Biochemist: One arginine stands out on this target, an NAD(P)H-dependent oxidoreductase from Deinococci: it sits on a helix otherwise lined with small alanines, with a glutamate close by. The two chains are these.
Target: MTRLVLVVAHPDAGSFGHALAAATEAAATAAGATVRRHDLYADGFDPRMPASEVGTTTFADALTARYAAEVLAADALVVVHPVWFFQVPAALKGWVDRVLREGVVYRLGGGGAVEGLLAARAALVLNTANSPLEVEEGLGDPLDVFWRRVVFGYGGVRDVRRLRFAKVADSTPAARAAWLEEARGAVTALVSDLRHGG
Starting binder: MSIDEEEIERDLETLRRFHKIVNGDDDGVDLDQAMFYLEIIMELNGFDEPDDEMADEFRERFADLADEETGKITFEQLKELLKEFLQ

Folding the sequences together gives this model.
Amino acid sequence: MTRLVLVVAHPDAGSFGHALAAATEAAATAAGATVRRHDLYADGFDPRMPASEVGTTTFADALTARYAAEVLAADALVVVHPVWFFQVPAALKGWVDRVLREGVVYRLGGGGAVEGLLAARAALVLNTANSPLEVEEGLGDPLDVFWRRVVFGYGGVRDVRRLRFAKVADSTPAARAAWLEEARGAVTALVSDLRHGG
Amino acid sequence: MSIDEEEIERDLETLRRFHKIVNGDDDGVDLDQAMFYLEIIMELNGFDEPDDEMADEFRERFADLADEETGKITFEQLKELLKEFLQ
Repeated sequence: MTRLVLVVAHPDAGSFGHALAAATEAAATAAGATVRRHDLYADGFDPRMPASEVGTTTFADALTARYAAEVLAADALVVVHPVWFFQVPAALKGWVDRVLREGVVYRLGGGGAVEGLLAARAALVLNTANSPLEVEEGLGDPLDVFWRRVVFGYGGVRDVRRLRFAKVADSTPAARAAWLEEARGAVTALVSDLRHGG
Repeated sequence: MSIDEEEIERDLETLRRFHKIVNGDDDGVDLDQAMFYLEIIMELNGFDEPDDEMADEFRERFADLADEETGKITFEQLKELLKEFLQ
């Protein structure tokens, strides 16, 4: 059975981000995957790194430990988040800080070598933004570097797919419906690739 | 949802890796950890969390296996116990 972790990082349950999360979860399930949802705001996830976790592989609370165990079991990750100040929300950065730690999802070797410890073979990142894509591209697309090279790169995941939905605040219902269909298609393709590529 | 033996063994190996991450070389599993692993492996296989009756039965089975002095079981004992509850 294909296993997905779906990370959702938006405080408003009525947001387009949550609509994307719901659409992708439903499409993944219809394609034969099981989905473990990490809804950072609804789960009450604490993004602040506690002192006891610094430099260790221990977890200060059961929710964060559960997140890490589920990430290690996943065949792929799907991440849905708004672009705030051209970056991830603080809650999502805290999820990266606490769950995707050294010793948990990657290991450092001599000479700066990095060994990825994720079993996942692919990741899909869905971004919502109010600014046009040209603004992010003019800044060097820092989220592509963050997800592709840093987070998933260190974890050993080479197949990182991104969908970027810009100008969301000014979007029409027809545009959002088309974007939901695009997201469903991407998740369906992701699950299909995992089942046939394995 | 259909569960096959290969998927269960995959999940048990993930739990072993996780346990080594959090416990290091100490293979021993206490009751709180065993209950946590039961919840995880059930959710990974599409089940809800254990109900009160199942949780009580699991605690009884754990107690039967636990070392009287430490209150712990080995990870191999945990694997067999989890398989009992997933069948």
The arginine is target Arg66, near target Glu70. What does the binder put around it?

Structural biologist: Binder helix 2 covers it with Phe36, Glu39, Ile40 and Glu43. Helix 1 lays Phe18 on target Phe59 and the alanines, and sends acids towards target Arg3. Structures and outcomes here are all computed, never measured, so read every effect as likely but unverified.

Biochemist: Take E7D with E39A. Glu7, on helix 1, hydrogen-bonds to the backbone of target Met1 and salt-bridges target Arg3. Glu39, on helix 2, salt-bridges target Arg66. What do these swaps do?

Structural biologist: The modelled interface improves, and both swaps join the running best. Asp7 keeps its bond to Met1 and packs against it, but gives up the Arg3 salt bridge. Ala39 has no steady contact. On paper two salt bridges vanish, so the contacts don't explain the gain.

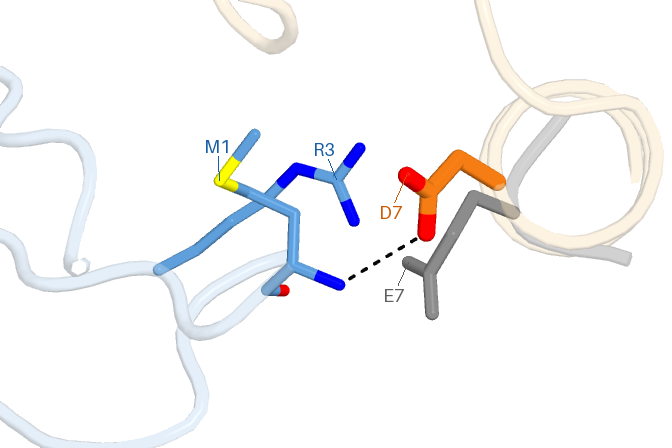
Close-up of E7D with target Met1 and Arg3; the old side chain is gray, the new one orange and the target's residues blue. Throughout, dashed lines are the polar contacts of just the one model drawn; some don't hold up in repeat predictions, and the text doesn't count them.

Biochemist: Next, I21L and I40K. Ile21, on helix 1, packs on target Thr57 and Val104, while its backbone hydrogen-bonds to Thr57. Ile40, on helix 2, lightly touches target Arg66 and Ala69.

Structural biologist: This mutant is predicted to bind far worse, and the running best stands. The model no longer places either new side chain reliably. Lys40 would bring positive charge towards Arg66, a plausible cause, but the pair doesn't separate it from Leu21.

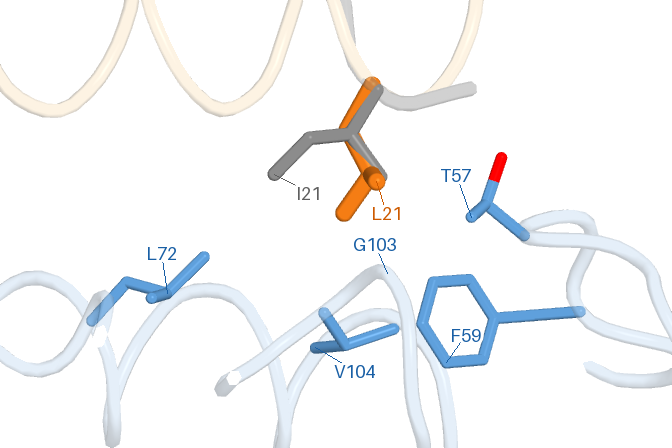
Close-up of I21L with target Thr57, Phe59, Leu72, Gly103 and Val104.

Biochemist: What about R17F with F18Y, neighbours on helix 1? Arg17 hydrogen-bonds to the backbone of target Leu117; Phe18 lies on target Phe59, Ala65, Ala68 and Ala69.

Structural biologist: The modelled interface deteriorates badly, so neither swap is kept. Both residues lose a dependable position. Tyr18 adds a polar hydroxyl to a largely apolar contact, which may hurt, though Phe17 also removes a charge and could share the blame.

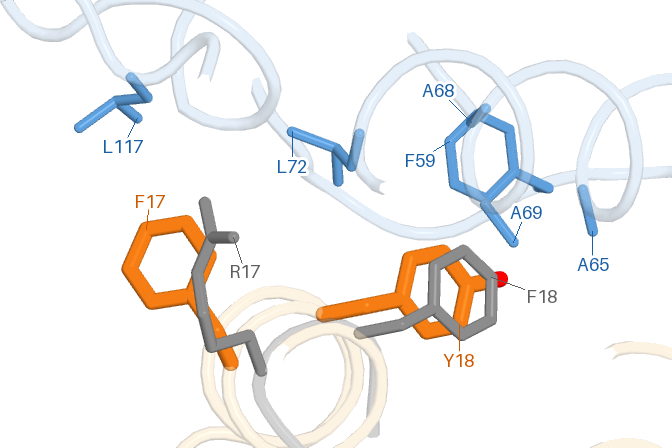
Close-up of R17F and F18Y with target Phe59, Ala65, Ala68, Ala69, Leu72 and Leu117.

Biochemist: Then E43H and E49D. Glu43, on helix 2, packs on and salt-bridges target Arg36, but sits near the like charge of target Glu70. Glu49 is in a loop without steady contact.

Structural biologist: Together they are predicted to stabilize the complex, and both are carried forward. His43 still packs on Arg36 and now hydrogen-bonds to it. Removing a negative charge beside Glu70 probably helps. Asp49 still touches nothing steadily, while Asp7 regains its salt bridge to Arg3 and Phe18 reaches target Leu72.

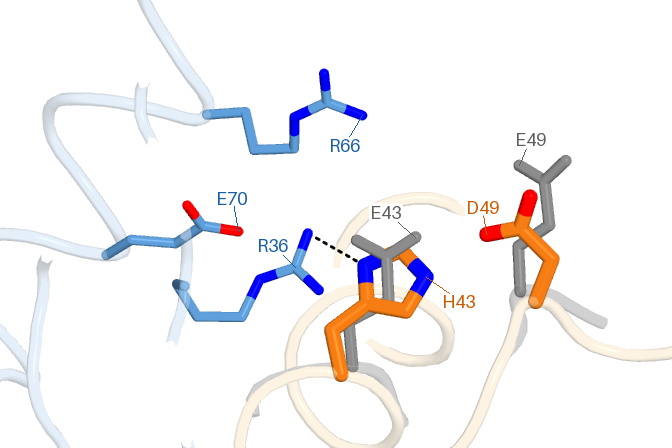
Close-up of E43H and E49D with target Arg36, Arg66 and Glu70.

Biochemist: Consider D25P and I40V. Asp25 is a loop residue away from the target; Ile40 packs on target Arg66.

Structural biologist: This mutant is predicted to bind worse, and the running best is unchanged. The smaller Val40 only grazes Arg66 and Ala69, and Phe18 loses Leu72, although binder Leu44 gains packing on Glu70. Pro25 could instead disturb the loop, so the fault can't be assigned.

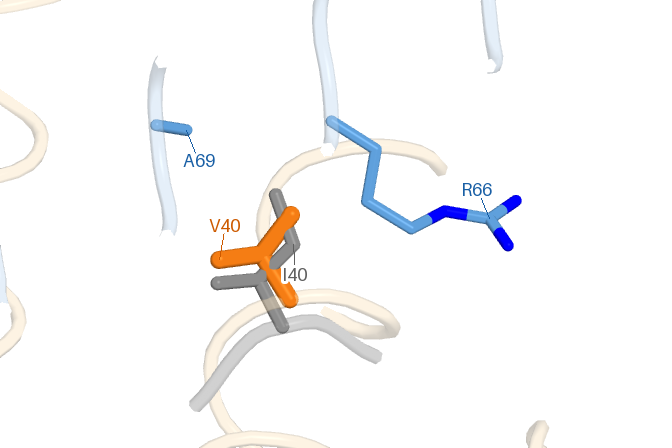
Close-up of I40V with target Arg66 and Ala69.

Biochemist: Now I21N with H43S. Ile21 packs on target Thr57; His43 packs on and hydrogen-bonds to target Arg36.

Structural biologist: The predicted binding is essentially level, and the running best keeps Ile21 and His43. Asn21 retains the backbone bond to Thr57 and adds a side-chain bond to the backbone of target Gly103. Ser43 leaves Arg36 and hydrogen-bonds to Arg66 and Glu70. Polar contacts seem to make up for lost packing.

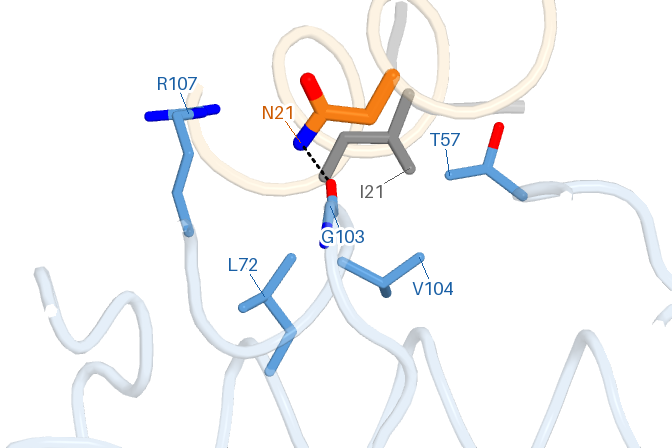
Close-up of I21N with target Thr57, Leu72, Gly103, Val104 and Arg107.

Biochemist: How do L15N and N45F fare? Leu15, on helix 1, brushes target Ala69; Asn45, at the end of helix 2, hydrogen-bonds to target Arg3.

Structural biologist: The complex is predicted to be strongly destabilized, so both are dropped. Asn15 loses its light touch, and Phe45 packs on Met1 instead of bonding to Arg3. Asp7 also loses its salt bridge there, and Thr14 and Phe18 both come away from Leu72. Leaving Arg3 short of polar partners is a likely cost, but Asn15 may contribute.

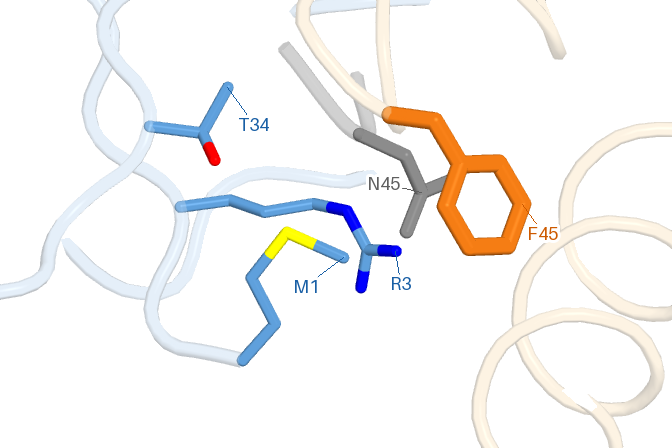
Close-up of N45F with target Met1, Arg3 and Thr34.

Biochemist: Three swaps at once: F18M, H43Q and N45Y. Phe18 covers target Phe59, Leu72 and three alanines, His43 holds target Arg36, and Asn45 bonds to target Arg3.

Structural biologist: Predicted binding is far worse, and none of the three is retained. The model can't settle any of the new side chains. Met18 is apolar but lacks an aromatic ring, which may matter against Phe59; the other two swaps keep that from being a clean test.

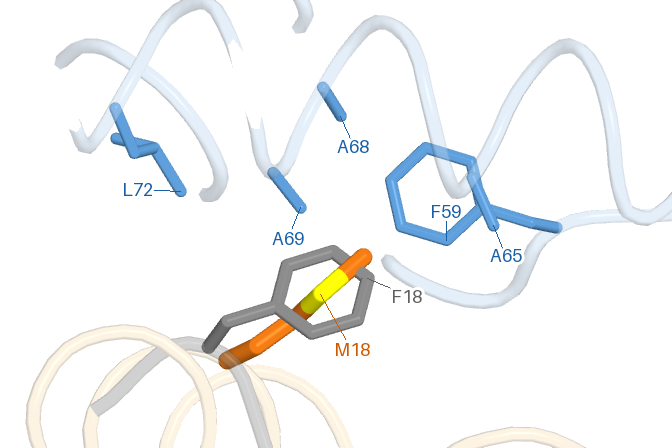
Close-up of F18M with target Phe59, Ala65, Ala68, Ala69 and Leu72.

Biochemist: And D11S, I40V and H43S? Asp11, on helix 1, salt-bridges target Arg3, Ile40 packs on target Arg66, and His43 engages target Arg36.

Structural biologist: The modelled interface improves, and all three enter the running best. Ser11 hydrogen-bonds to Arg3, Val40 packs on Ala69, and Ser43 packs on Arg36 while bonding to Glu70. Ser43 is small and uncharged, which probably suits the mixed charges there. Phe18 does lose Leu72, and no single swap can claim the gain.

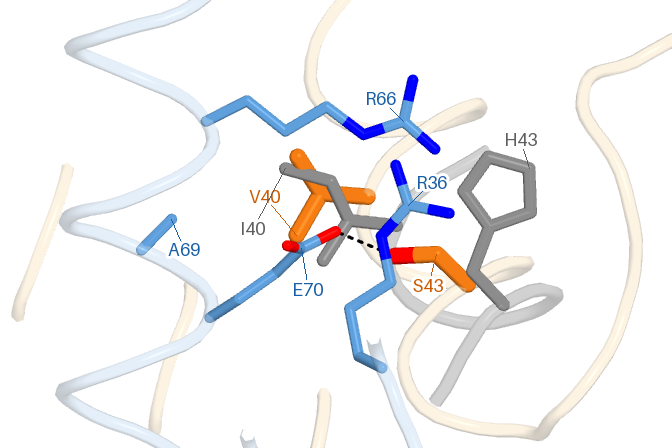
Close-up of I40V and H43S with target Arg36, Arg66, Ala69 and Glu70.

Biochemist: Onto that background go I21N and V22T. Ile21 packs on target Thr57 and Val104; Val22, beside it on helix 1, packs on target Phe59.

Structural biologist: This mutant is predicted to bind better, and both swaps are carried forward. Asn21 keeps the backbone bond to Thr57 and adds one from its side chain to the Gly103 backbone, a likely benefit. Thr22 makes only light contact. Phe18 now packs on Leu72 and Val104, though it leaves Ala65, and Leu15 packs on Ala69.

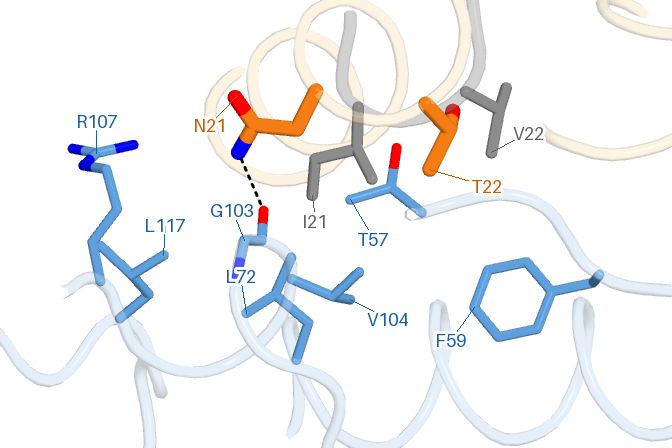
Close-up of I21N and V22T with target Thr57, Phe59, Leu72, Gly103, Val104, Arg107 and Leu117.

Biochemist: Try R10K with L44N. Arg10, on helix 1, salt-bridges target Asp75 and hydrogen-bonds to the Met1 backbone. Leu44, on helix 2, packs on target Glu70 and Ala73.

Structural biologist: The modelled interface deteriorates sharply, and the running best is unaltered. Lys10 keeps Asp75 but loses Met1. Asn44 keeps its backbone bond to target Thr34 but loses the packing, a probable cost of replacing an apolar side chain with a polar one. New polar contacts at Arg3 don't rescue the pair.

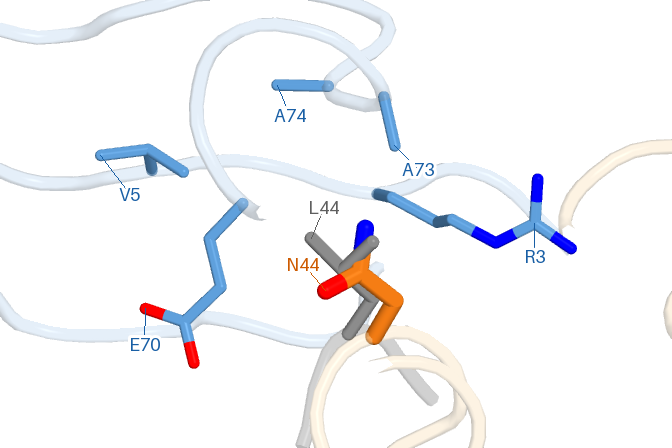
Close-up of L44N with target Arg3, Val5, Glu70, Ala73 and Ala74.

Biochemist: What if N21I is paired with E68P? Asn21 bonds to target Gly103, and Glu68 sits in a loop off the interface.

Structural biologist: The pair is predicted to destabilize the complex, so Asn21 and Glu68 stay. Ile21 packs on Thr57 and Val104 but cannot replace the side-chain bond to Gly103. That fits a preference for Asn, yet Pro68 could harm the binder's own loop.

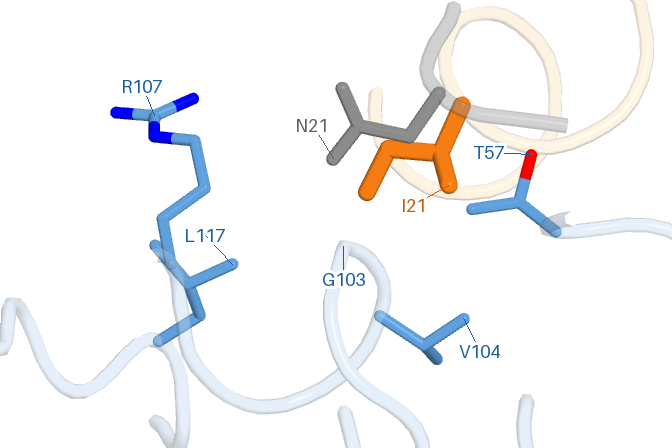
Close-up of N21I with target Thr57, Gly103, Val104, Arg107 and Leu117.

Biochemist: D7Y and N21Q next. Asp7 bonds to the target Met1 backbone, and Asn21 to that of target Gly103.

Structural biologist: Predicted binding is worse, and neither is adopted. Tyr7 merely grazes Arg3, and Arg10 loses Met1 too. Gln21 packs on Gly103 without the hydrogen bond, despite carrying the same amide group as Asn; its extra length may be the problem. Either swap could be responsible.

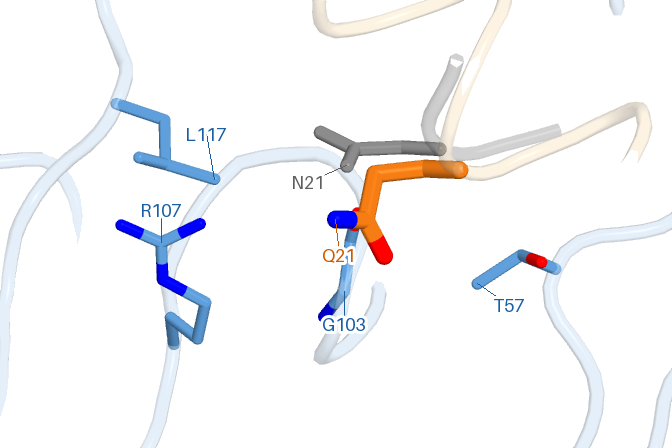
Close-up of N21Q with target Thr57, Gly103, Arg107 and Leu117.

Biochemist: Then R16A, A39M and F62Y. Arg16, on helix 1, and Phe62, on helix 3, make no steady contact; the backbone of Ala39 hydrogen-bonds to target Arg66.

Structural biologist: The modelled interface deteriorates, and all three are left out. Met39 packs on Arg66 in place of the backbone bond. Leu15 loses Ala69, Phe18 loses Val104, and Asn21 moves its bond from Gly103 to the Val104 backbone. The contacts don't single out a culprit.

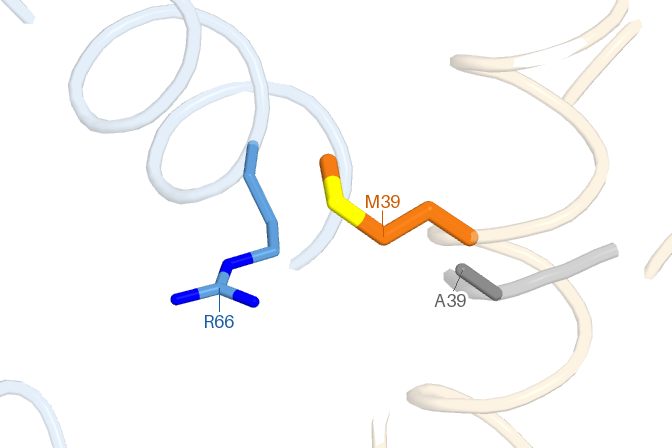
Close-up of A39M with target Arg66.

Biochemist: Now N21G with S43D. Asn21 holds target Gly103; Ser43 hydrogen-bonds to target Arg66 and Glu70.

Structural biologist: This mutant is predicted to bind far worse, and the running best stays put. Gly21 has no side chain to reach Gly103. Asp43 salt-bridges Arg36 and Arg66, but puts negative charge beside Glu70, which may offset them.

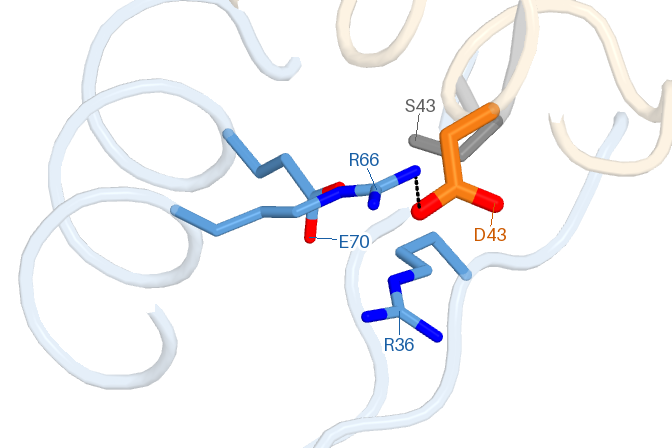
Close-up of S43D with target Arg36, Arg66 and Glu70.

Biochemist: And S11D with S43D? Ser11 hydrogen-bonds to target Arg3.

Structural biologist: The complex is again predicted to be much less stable, and both are rejected. Asp11 salt-bridges Arg3, and Asp43 repeats its two salt bridges and its clash of charge with Glu70. Asp43 is common to both mutants, which makes it suspect, but neither tests it alone.

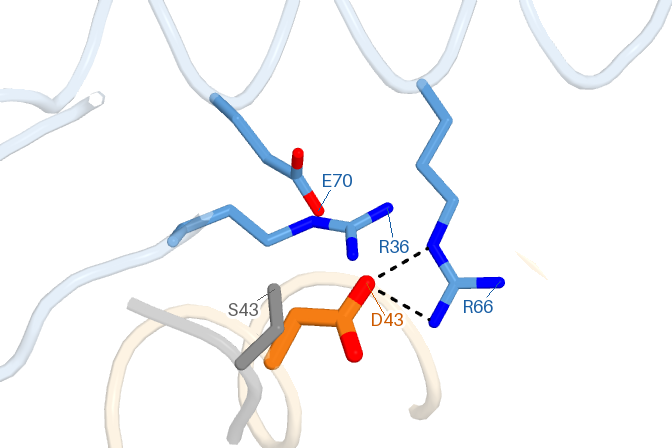
Close-up of S43D with target Arg36, Arg66 and Glu70.

Biochemist: Which design finishes best overall?

Structural biologist: The one that took in I21N and V22T, on top of E7D, D11S, E39A, I40V, E43S and E49D. It is predicted to bind far better than the starting binder.
Final binder: MSIDEEDIERSLETLRRFHKNTNGDDDGVDLDQAMFYLAVIMSLNGFDDPDDEMADEFRERFADLADEETGKITFEQLKELLKEFLQ

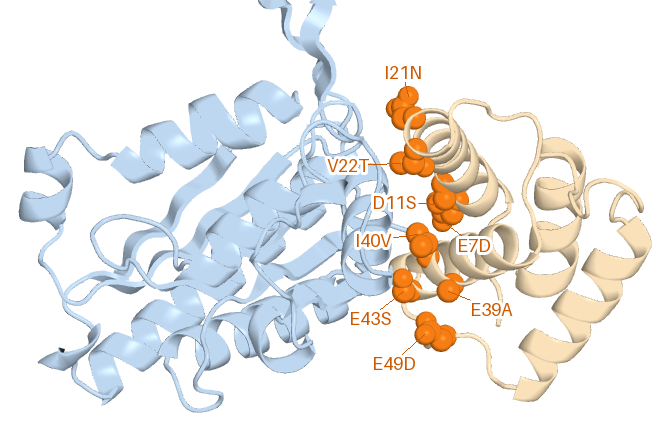
The whole final complex, target pale blue and binder pale orange, with side chains that differ from the start as orange spheres.

Biochemist: So what does this target want from a binder?

Structural biologist: The predictions favor an aromatic, apolar anchor at position 18: Phe lies on Phe59, the alanines, Leu72 and Val104, and both mutants that replace it fare far worse, though never alone. Leu44 adds apolar packing by Glu70 and Ala73.

Around Arg66 and Glu70, they favor a small, uncharged Ser43 over an acid, even one that forms salt bridges. Small residues also suit positions 39 and 40; Val40 appears in both a better and a worse mutant, so its own effect is open, and Lys40 is best avoided.

At the other end, Asp7 and Arg10 hold the Met1 backbone, Arg10 pairs with Asp75, and Ser11 serves Arg3. Asn21 looks best for Gly103: Ile, Gln and Gly each lose that bond in poorer mutants, always with a partner swap. Aromatics at position 45 are also doubtful. Above all, counting salt bridges is a poor guide here; the predictions favor matching each side chain to its neighbours.